Scientist: The target is a 2Fe-2S iron-sulfur cluster binding domain-containing protein: MAESGKLHAASLAPSGRGFAAPAEQTLLLSALAAGIALPHACRNGTCRSCLRPLHEGAVTYRIEWPGLLPEERASGAWVLPCVAYPCSDVVLGD

The starting antibody Fv, numbered sequentially along each chain, is: VH: QVQLVQSGAEVKKPGASVKVSCKAFGYTFTTRGIHWVRQAPGQGLEWVGWISPFDGATNYAQKFQGRVTMTRDTSISTAYMELSRLRSDDTAVYYCARLTLFGDPEDIWGQGTMVTVSS VL: DIQMTQSPSSVSASVGDRVTIACRASESIDLFLNWYQQRPGKAPQLLIYAASSLGSGVPSRFSGSGSGTDFTLTINSLQPEDFATYYCQQSFRYPRTFGGGTKLEIK

Computed backbone of the complex, before any changes:
Amino acid sequence: MAESGKLHAASLAPSGRGFAAPAEQTLLLSALAAGIALPHACRNGTCRSCLRPLHEGAVTYRIEWPGLLPEERASGAWVLPCVAYPCSDVVLGD
Amino acid sequence: QVQLVQSGAEVKKPGASVKVSCKAFGYTFTTRGIHWVRQAPGQGLEWVGWISPFDGATNYAQKFQGRVTMTRDTSISTAYMELSRLRSDDTAVYYCARLTLFGDPEDIWGQGTMVTVSS
Amino acid sequence: DIQMTQSPSSVSASVGDRVTIACRASESIDLFLNWYQQRPGKAPQLLIYAASSLGSGVPSRFSGSGSGTDFTLTINSLQPEDFATYYCQQSFRYPRTFGGGTKLEIK
């Protein structure tokens, strides 16, 4: 049984604007729930319109092929909030 | 054991610069941000800024913009704060810290570095 | 910048007393409010995060409440080790700002 209900937070750098980010919800949906508009289009992780730096923390993807290049995924430097779930508190690029 | 260890006390004259180091032990340095917070004698806490050790991204409080530079050297798990054009009201204990944002029940604070600015 | 106003600036109390400390933000910070305890000569220690969640190893006599702009730290049944200075901190936006502190002294 996966641990659900873990509550993390996300923050946007450089502004520092924080928002609640439950582990069971994508970062995009969490931002929208807080009234923060992040770019998005397809919401399925293929169009890369939500792509941004991951400055701090870790995420996981529940789809096999998120729209990240192999080097982007391997580096941990980039995130697709529309399909990324937080594994810790995170800091995203604005 | 997880800890942040800072460089020793400094005495400086007005107009000089100081560079304080903060070495991380017991965790992967690049995974969490480092914040700098200062406390003048008998006063409250004041946030100076933040650096991501992962990619070097920074944010500085407006009051320090133009006088503070935060850097890191990932090969030795060390963050740095340099404050230039010192004046007597910069006299404070300077802390580095791995601060919680929201979901982490634990902070890690360095022991503090006293910087005294006097003529 | 978000200003944090903390009151009272000091309070005298006895072991066993209940003490409350207030913190007000100049704009809504949701639940992004932390409480710190600082003993003389020591670094601050996290007490409460996310307005009401206990930090690691923090006794249950400490509790936090509030959201938005008004927050309270409560210490039930004061112990000798609780005489310290307490700070609130918002983590909603940079710069992260602290309240002015509340010194809790033995009566």

Colleague: All the structures and binding outcomes we discuss are computed, not measured.

Scientist: What's the verdict on asparagine in place of light-chain Phe32: tighter, looser, or the same binding?

Colleague: Far looser, by prediction. The phenylalanine rests against target Ala9, Gly18 and Phe19, and the mutant has no reliable bound arrangement. A small polar amide probably cannot cover that nonpolar patch.

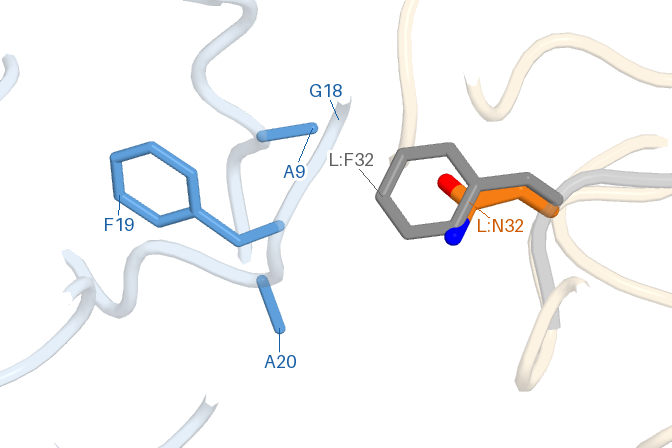
Asparagine in place of light-chain Phe32, overlaid near target Ala9, Gly18 and Phe19, with the old side chain gray, the new orange and the target blue. Each close-up shows one of several predicted models, with close polar atoms joined by dashes; a bond that most other predictions lack is treated as absent in the text.

Scientist: Evaluate aspartate in place of light-chain Ser91: better binder, worse, or equivalent?

Colleague: A far worse predicted binder. The serine only grazes target Gly16, and the mutant cannot be placed with confidence, so contacts explain little. An added charge may be hard to accommodate here.

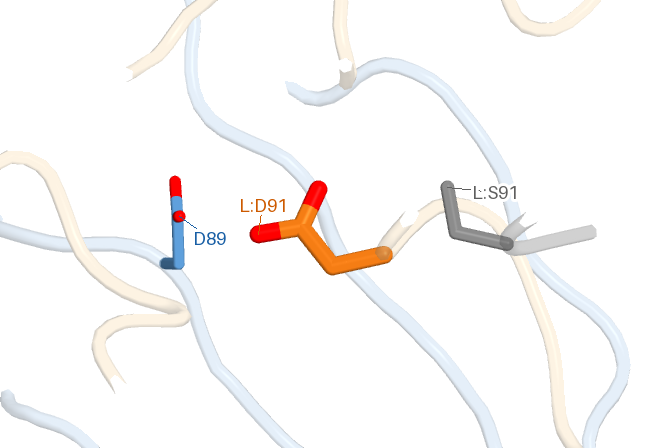
Aspartate in place of light-chain Ser91, with target Asp89.

Scientist: Does arginine in place of heavy-chain Leu101 make a weaker or stronger partner?

Colleague: Much weaker, the prediction suggests. This CDR-H3 leucine nestles against target Ala9, Ala10, Ser11 and Asp89. Arginine gives no convincing complex, perhaps because it is too long and polar, even with an acid nearby.

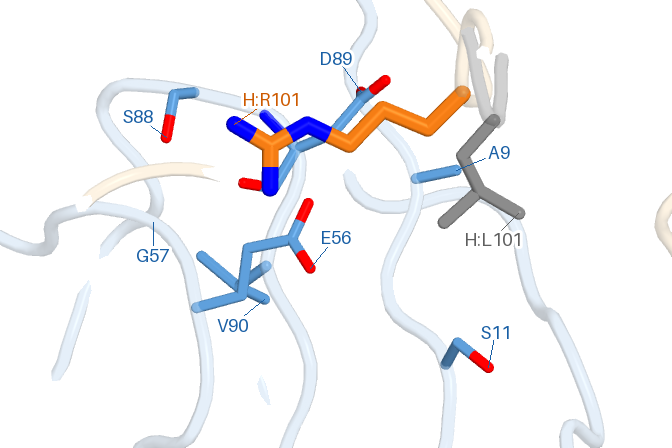
Arginine in place of heavy-chain Leu101, overlaid near target Ala9, Ser11 and Asp89.

Scientist: Tighter, looser, or the same with tryptophan in place of light-chain Phe32?

Colleague: Far looser as modelled, with no dependable binding position. Since asparagine also fares badly, the patch at target Ala9, Gly18 and Phe19 seems to need phenylalanine's size as well as its nonpolar character.

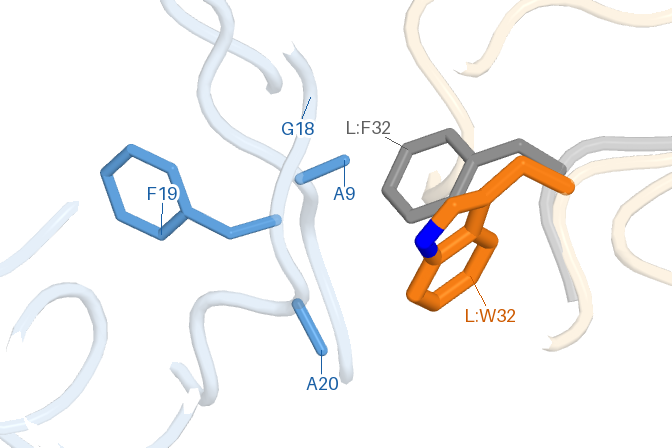
Tryptophan in place of light-chain Phe32, overlaid near target Ala9, Gly18 and Phe19.

Scientist: How do you rate aspartate in place of heavy-chain Ser52, with arginine in place of light-chain Tyr94?

Colleague: A far worse binder, computationally. The serine brushes target His55, while the tyrosine lies against target Ser15 and Gly16 and shares a backbone hydrogen bond with Ser15. The mutant's placement is uncertain, and either new charge could be responsible.

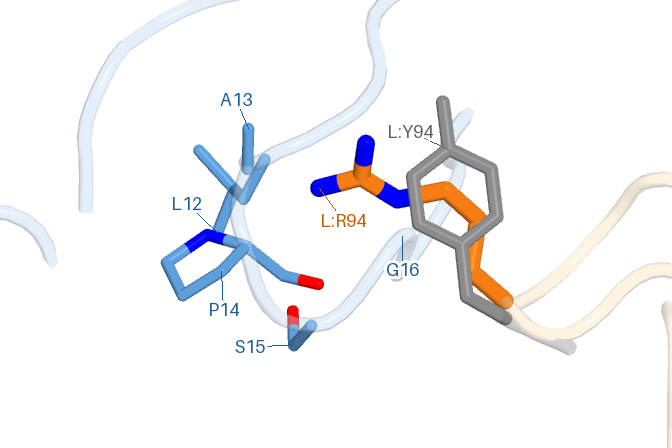
Arginine in place of light-chain Tyr94, overlaid near target Ser15 and Gly16.

Scientist: Weaker or stronger with arginine in place of heavy-chain Gly33 and serine in place of heavy-chain Ala57?

Colleague: Predicted to be much weaker, with no trustworthy complex. The glycine's backbone hydrogen-bonds to target Glu56, and the alanine skims target His55. Arginine may crowd that backbone contact, but neither mutation is tested alone.

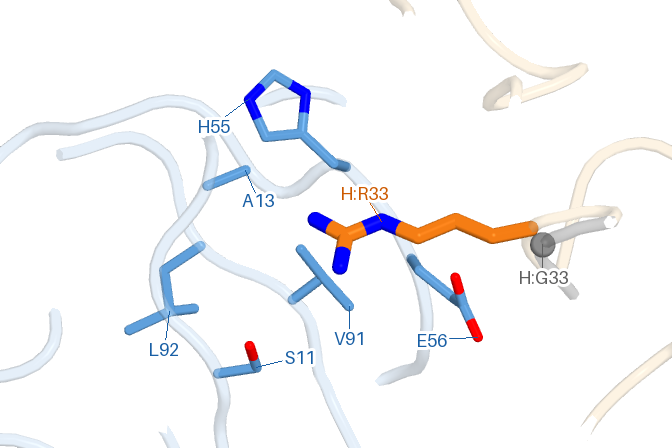
Arginine in place of heavy-chain Gly33, overlaid near target His55 and Glu56.

Scientist: Your verdict on leucine in place of heavy-chain Thr58, plus asparagine in place of light-chain Arg93?

Colleague: Tighter, by prediction, and both enter the working design. The arginine sits close to target Arg17, whereas neutral asparagine lightly touches target Ser15, Gly16 and Arg17. Leucine grazes target Pro14, where threonine has no steady contact. Heavy-chain Trp50 gains packing on that proline, though it and heavy-chain Asp55 lose hydrogen bonds to target Glu56 and His55, respectively. Relief of charge repulsion is plausible, but the credit belongs to the pair.

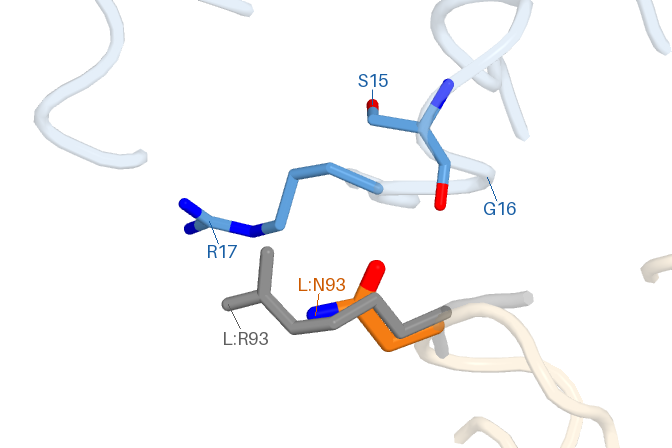
Asparagine in place of light-chain Arg93, with target Ser15, Gly16 and Arg17.

Scientist: Evaluate isoleucine in place of heavy-chain Phe102, with threonine in place of light-chain Phe32.

Colleague: A far worse predicted binder, lacking a settled position. The heavy-chain ring covers target Leu7, His8 and Ala9, and the light-chain ring also meets Ala9. Smaller branched side chains probably leave that strand poorly covered, though their effects cannot be separated.

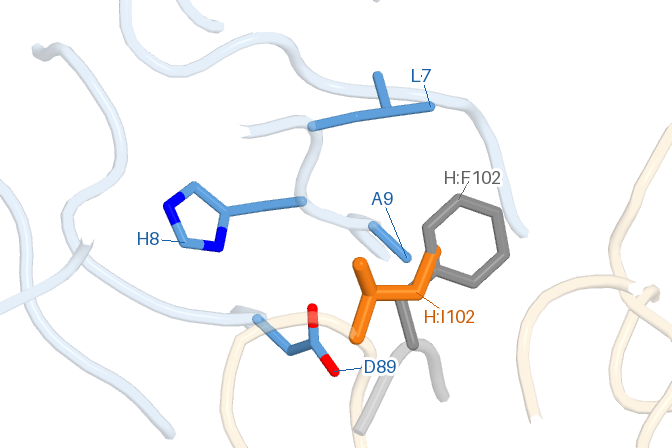
Isoleucine in place of heavy-chain Phe102, overlaid near target Leu7, His8 and Ala9.

Scientist: Is the mutant with arginine in place of heavy-chain Phe54 a weaker or stronger partner?

Colleague: Stronger, it appears from the modelling, and the working design takes it. Phenylalanine simply leans on target Ala77. Arginine keeps that contact, adds packing against target Glu56 and Gly76, and hydrogen-bonds to the backbones of target Leu54, Gly57 and Gly76. Its several donors likely suit the carbonyls of these loops. Elsewhere, heavy-chain Thr31 gains a backbone bond with target Gly57 and heavy-chain Trp50 regains its bond to target Glu56, while light-chain Tyr94 loses its bond with target Ser15.

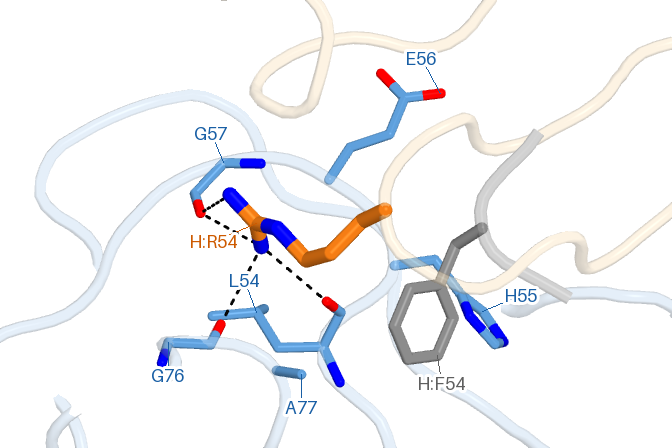
Arginine in place of heavy-chain Phe54, with target Leu54, Gly57, Gly76 and Ala77.

Scientist: Tighter, looser, or the same with serine in place of heavy-chain Gly103?

Colleague: Tighter as computed, so it joins the working design. Serine preserves glycine's backbone hydrogen bond to target Asp89, adds side-chain bonds to target His8 and Asp89, and packs against that histidine. The hydroxyl apparently outweighs the lost contact between heavy-chain Leu101 and target Ser11.

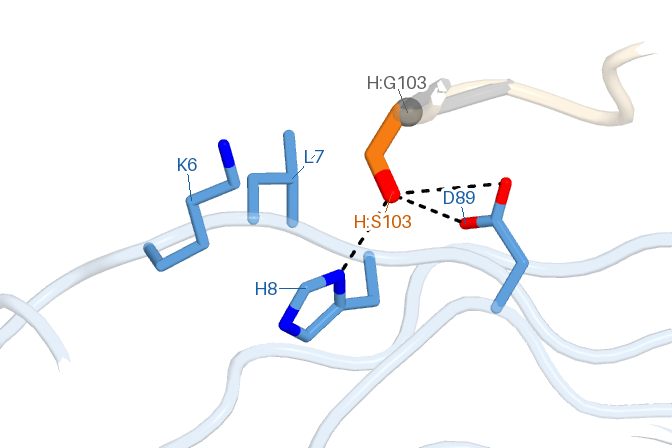
Serine in place of heavy-chain Gly103, with target His8 and Asp89.

Scientist: Better, worse, or equivalent with leucine in place of heavy-chain Phe102 and asparagine in place of heavy-chain Ser103?

Colleague: Worse, the prediction says. Leucine still touches target Leu7 and Ala9, but neither new residue packs against target His8. Asparagine hydrogen-bonds to that histidine and the target Leu7 backbone, yet lacks serine's side-chain bond to target Asp89. Either mutation could account for the decline.

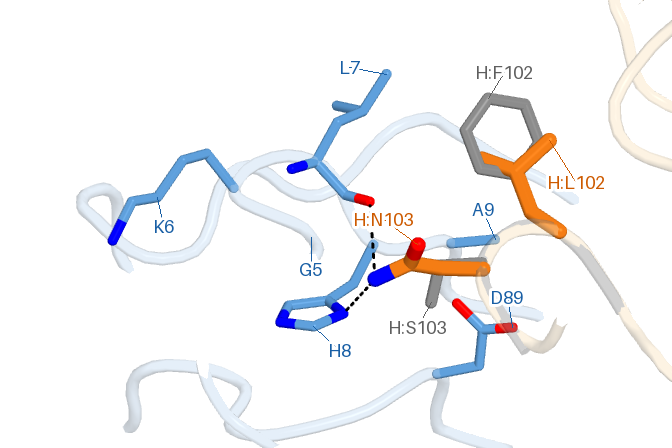
Leucine in place of heavy-chain Phe102 and asparagine in place of heavy-chain Ser103, with target Leu7, His8 and Asp89.

Scientist: Does tyrosine in place of light-chain Asn93 weaken or strengthen binding?

Colleague: Apparently neither, as modelled, so asparagine stays. Packing shifts from target Gly16 to Arg17, while light-chain Tyr94 recovers its bond with target Ser15 but leaves target Ala13. It looks like an even trade.

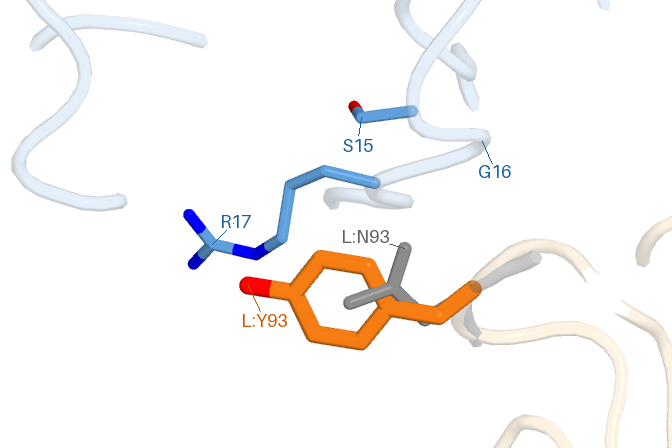
Tyrosine in place of light-chain Asn93, with target Ser15, Gly16 and Arg17.

Scientist: What's the verdict on threonine in place of heavy-chain Asp55?

Colleague: About the same predicted binding, and aspartate remains. In the working design it again hydrogen-bonds to target His55 and rests against it. Threonine does both too, suggesting the negative charge is dispensable.

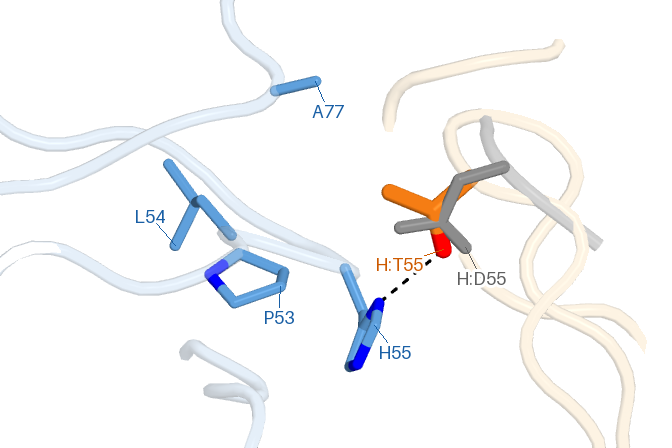
Threonine in place of heavy-chain Asp55, with target His55.

Scientist: Evaluate tyrosine in place of heavy-chain Arg54.

Colleague: A worse binder, by prediction. Like the original phenylalanine, tyrosine packs only against target Ala77. The bonds to the target backbone vanish, and neighboring heavy-chain residues lose contacts with target His55. That supports the idea that arginine's hydrogen bonds matter more here than a ring.

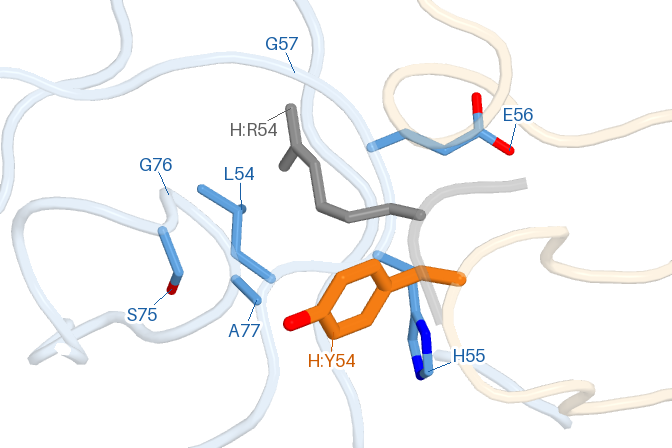
Tyrosine in place of heavy-chain Arg54, with target Leu54, Gly57, Gly76 and Ala77.

Scientist: Weaker or stronger with tyrosine in place of both heavy-chain Gly33 and heavy-chain Ser103?

Colleague: Expected to be much weaker, with no reliable fit. The glycine hydrogen-bonds to target Glu56, and the serine to target His8 and Asp89. A bulky ring at either site could prevent that close approach.

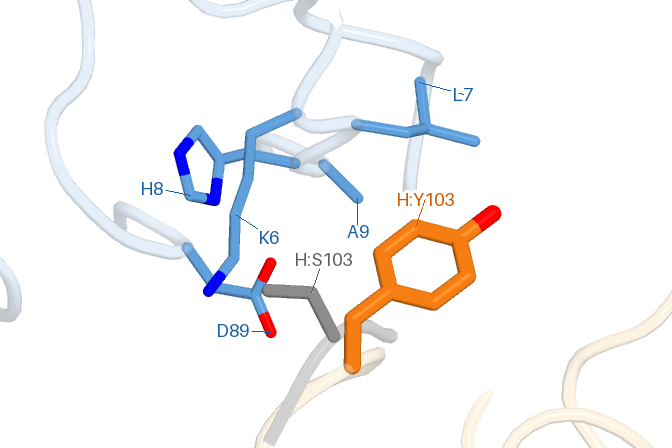
Tyrosine in place of heavy-chain Ser103, with target His8 and Asp89.

Scientist: Tighter, looser, or the same with tyrosine in place of heavy-chain Ala57?

Colleague: About the same, as computed, so alanine stays. Tyrosine keeps the contact with target His55 and reaches target Ala13, but heavy-chain Trp50 loses both, along with its bond to target Glu56. One ring seems merely to take over from another.

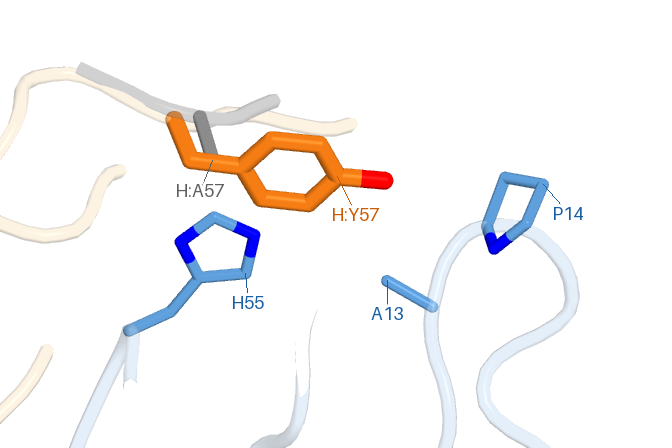
Tyrosine in place of heavy-chain Ala57, with target Ala13, Pro14 and His55.

Scientist: Which design comes out best overall?

Colleague: The one with arginine in place of Phe54, leucine in place of Thr58 and serine in place of Gly103 in the heavy chain, plus asparagine in place of light-chain Arg93. It is predicted to bind far better than the start: VH: QVQLVQSGAEVKKPGASVKVSCKAFGYTFTTRGIHWVRQAPGQGLEWVGWISPRDGALNYAQKFQGRVTMTRDTSISTAYMELSRLRSDDTAVYYCARLTLFSDPEDIWGQGTMVTVSS VL: DIQMTQSPSSVSASVGDRVTIACRASESIDLFLNWYQQRPGKAPQLLIYAASSLGSGVPSRFSGSGSGTDFTLTINSLQPEDFATYYCQQSFNYPRTFGGGTKLEIK

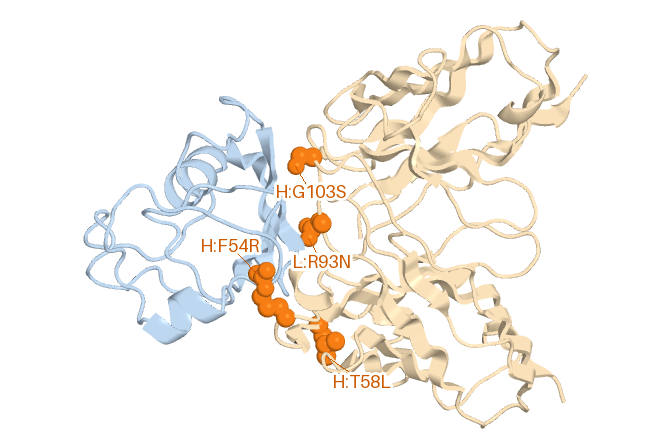
The final complex, with the target pale blue, the binder pale orange and the changed side chains as orange spheres.

Scientist: So what does this target want from a binder?

Colleague: The predictions favor nonpolar cover around target Ala9, from heavy-chain Leu101 and Phe102 and light-chain Phe32, with a small hydroxyl at heavy-chain 103 bridging target His8 and Asp89. Around target His55 and Glu56, they favor heavy-chain Arg54 bonding to the loop backbones, alongside heavy-chain Arg32's salt bridge, Gly33's backbone bond and Trp50's ring. Near target Gly16 and Arg17, they favor a neutral residue at light-chain 93, flanked by light-chain Phe92 and Tyr94. Heavy-chain 55 and 57 allow some variation.

They disfavor resizing light-chain Phe32, adding charge at light-chain 91 or heavy-chain 101, and an aromatic ring at heavy-chain 54. Bulk at heavy-chain 33 or 103 also looks risky, though that evidence comes only from paired mutations.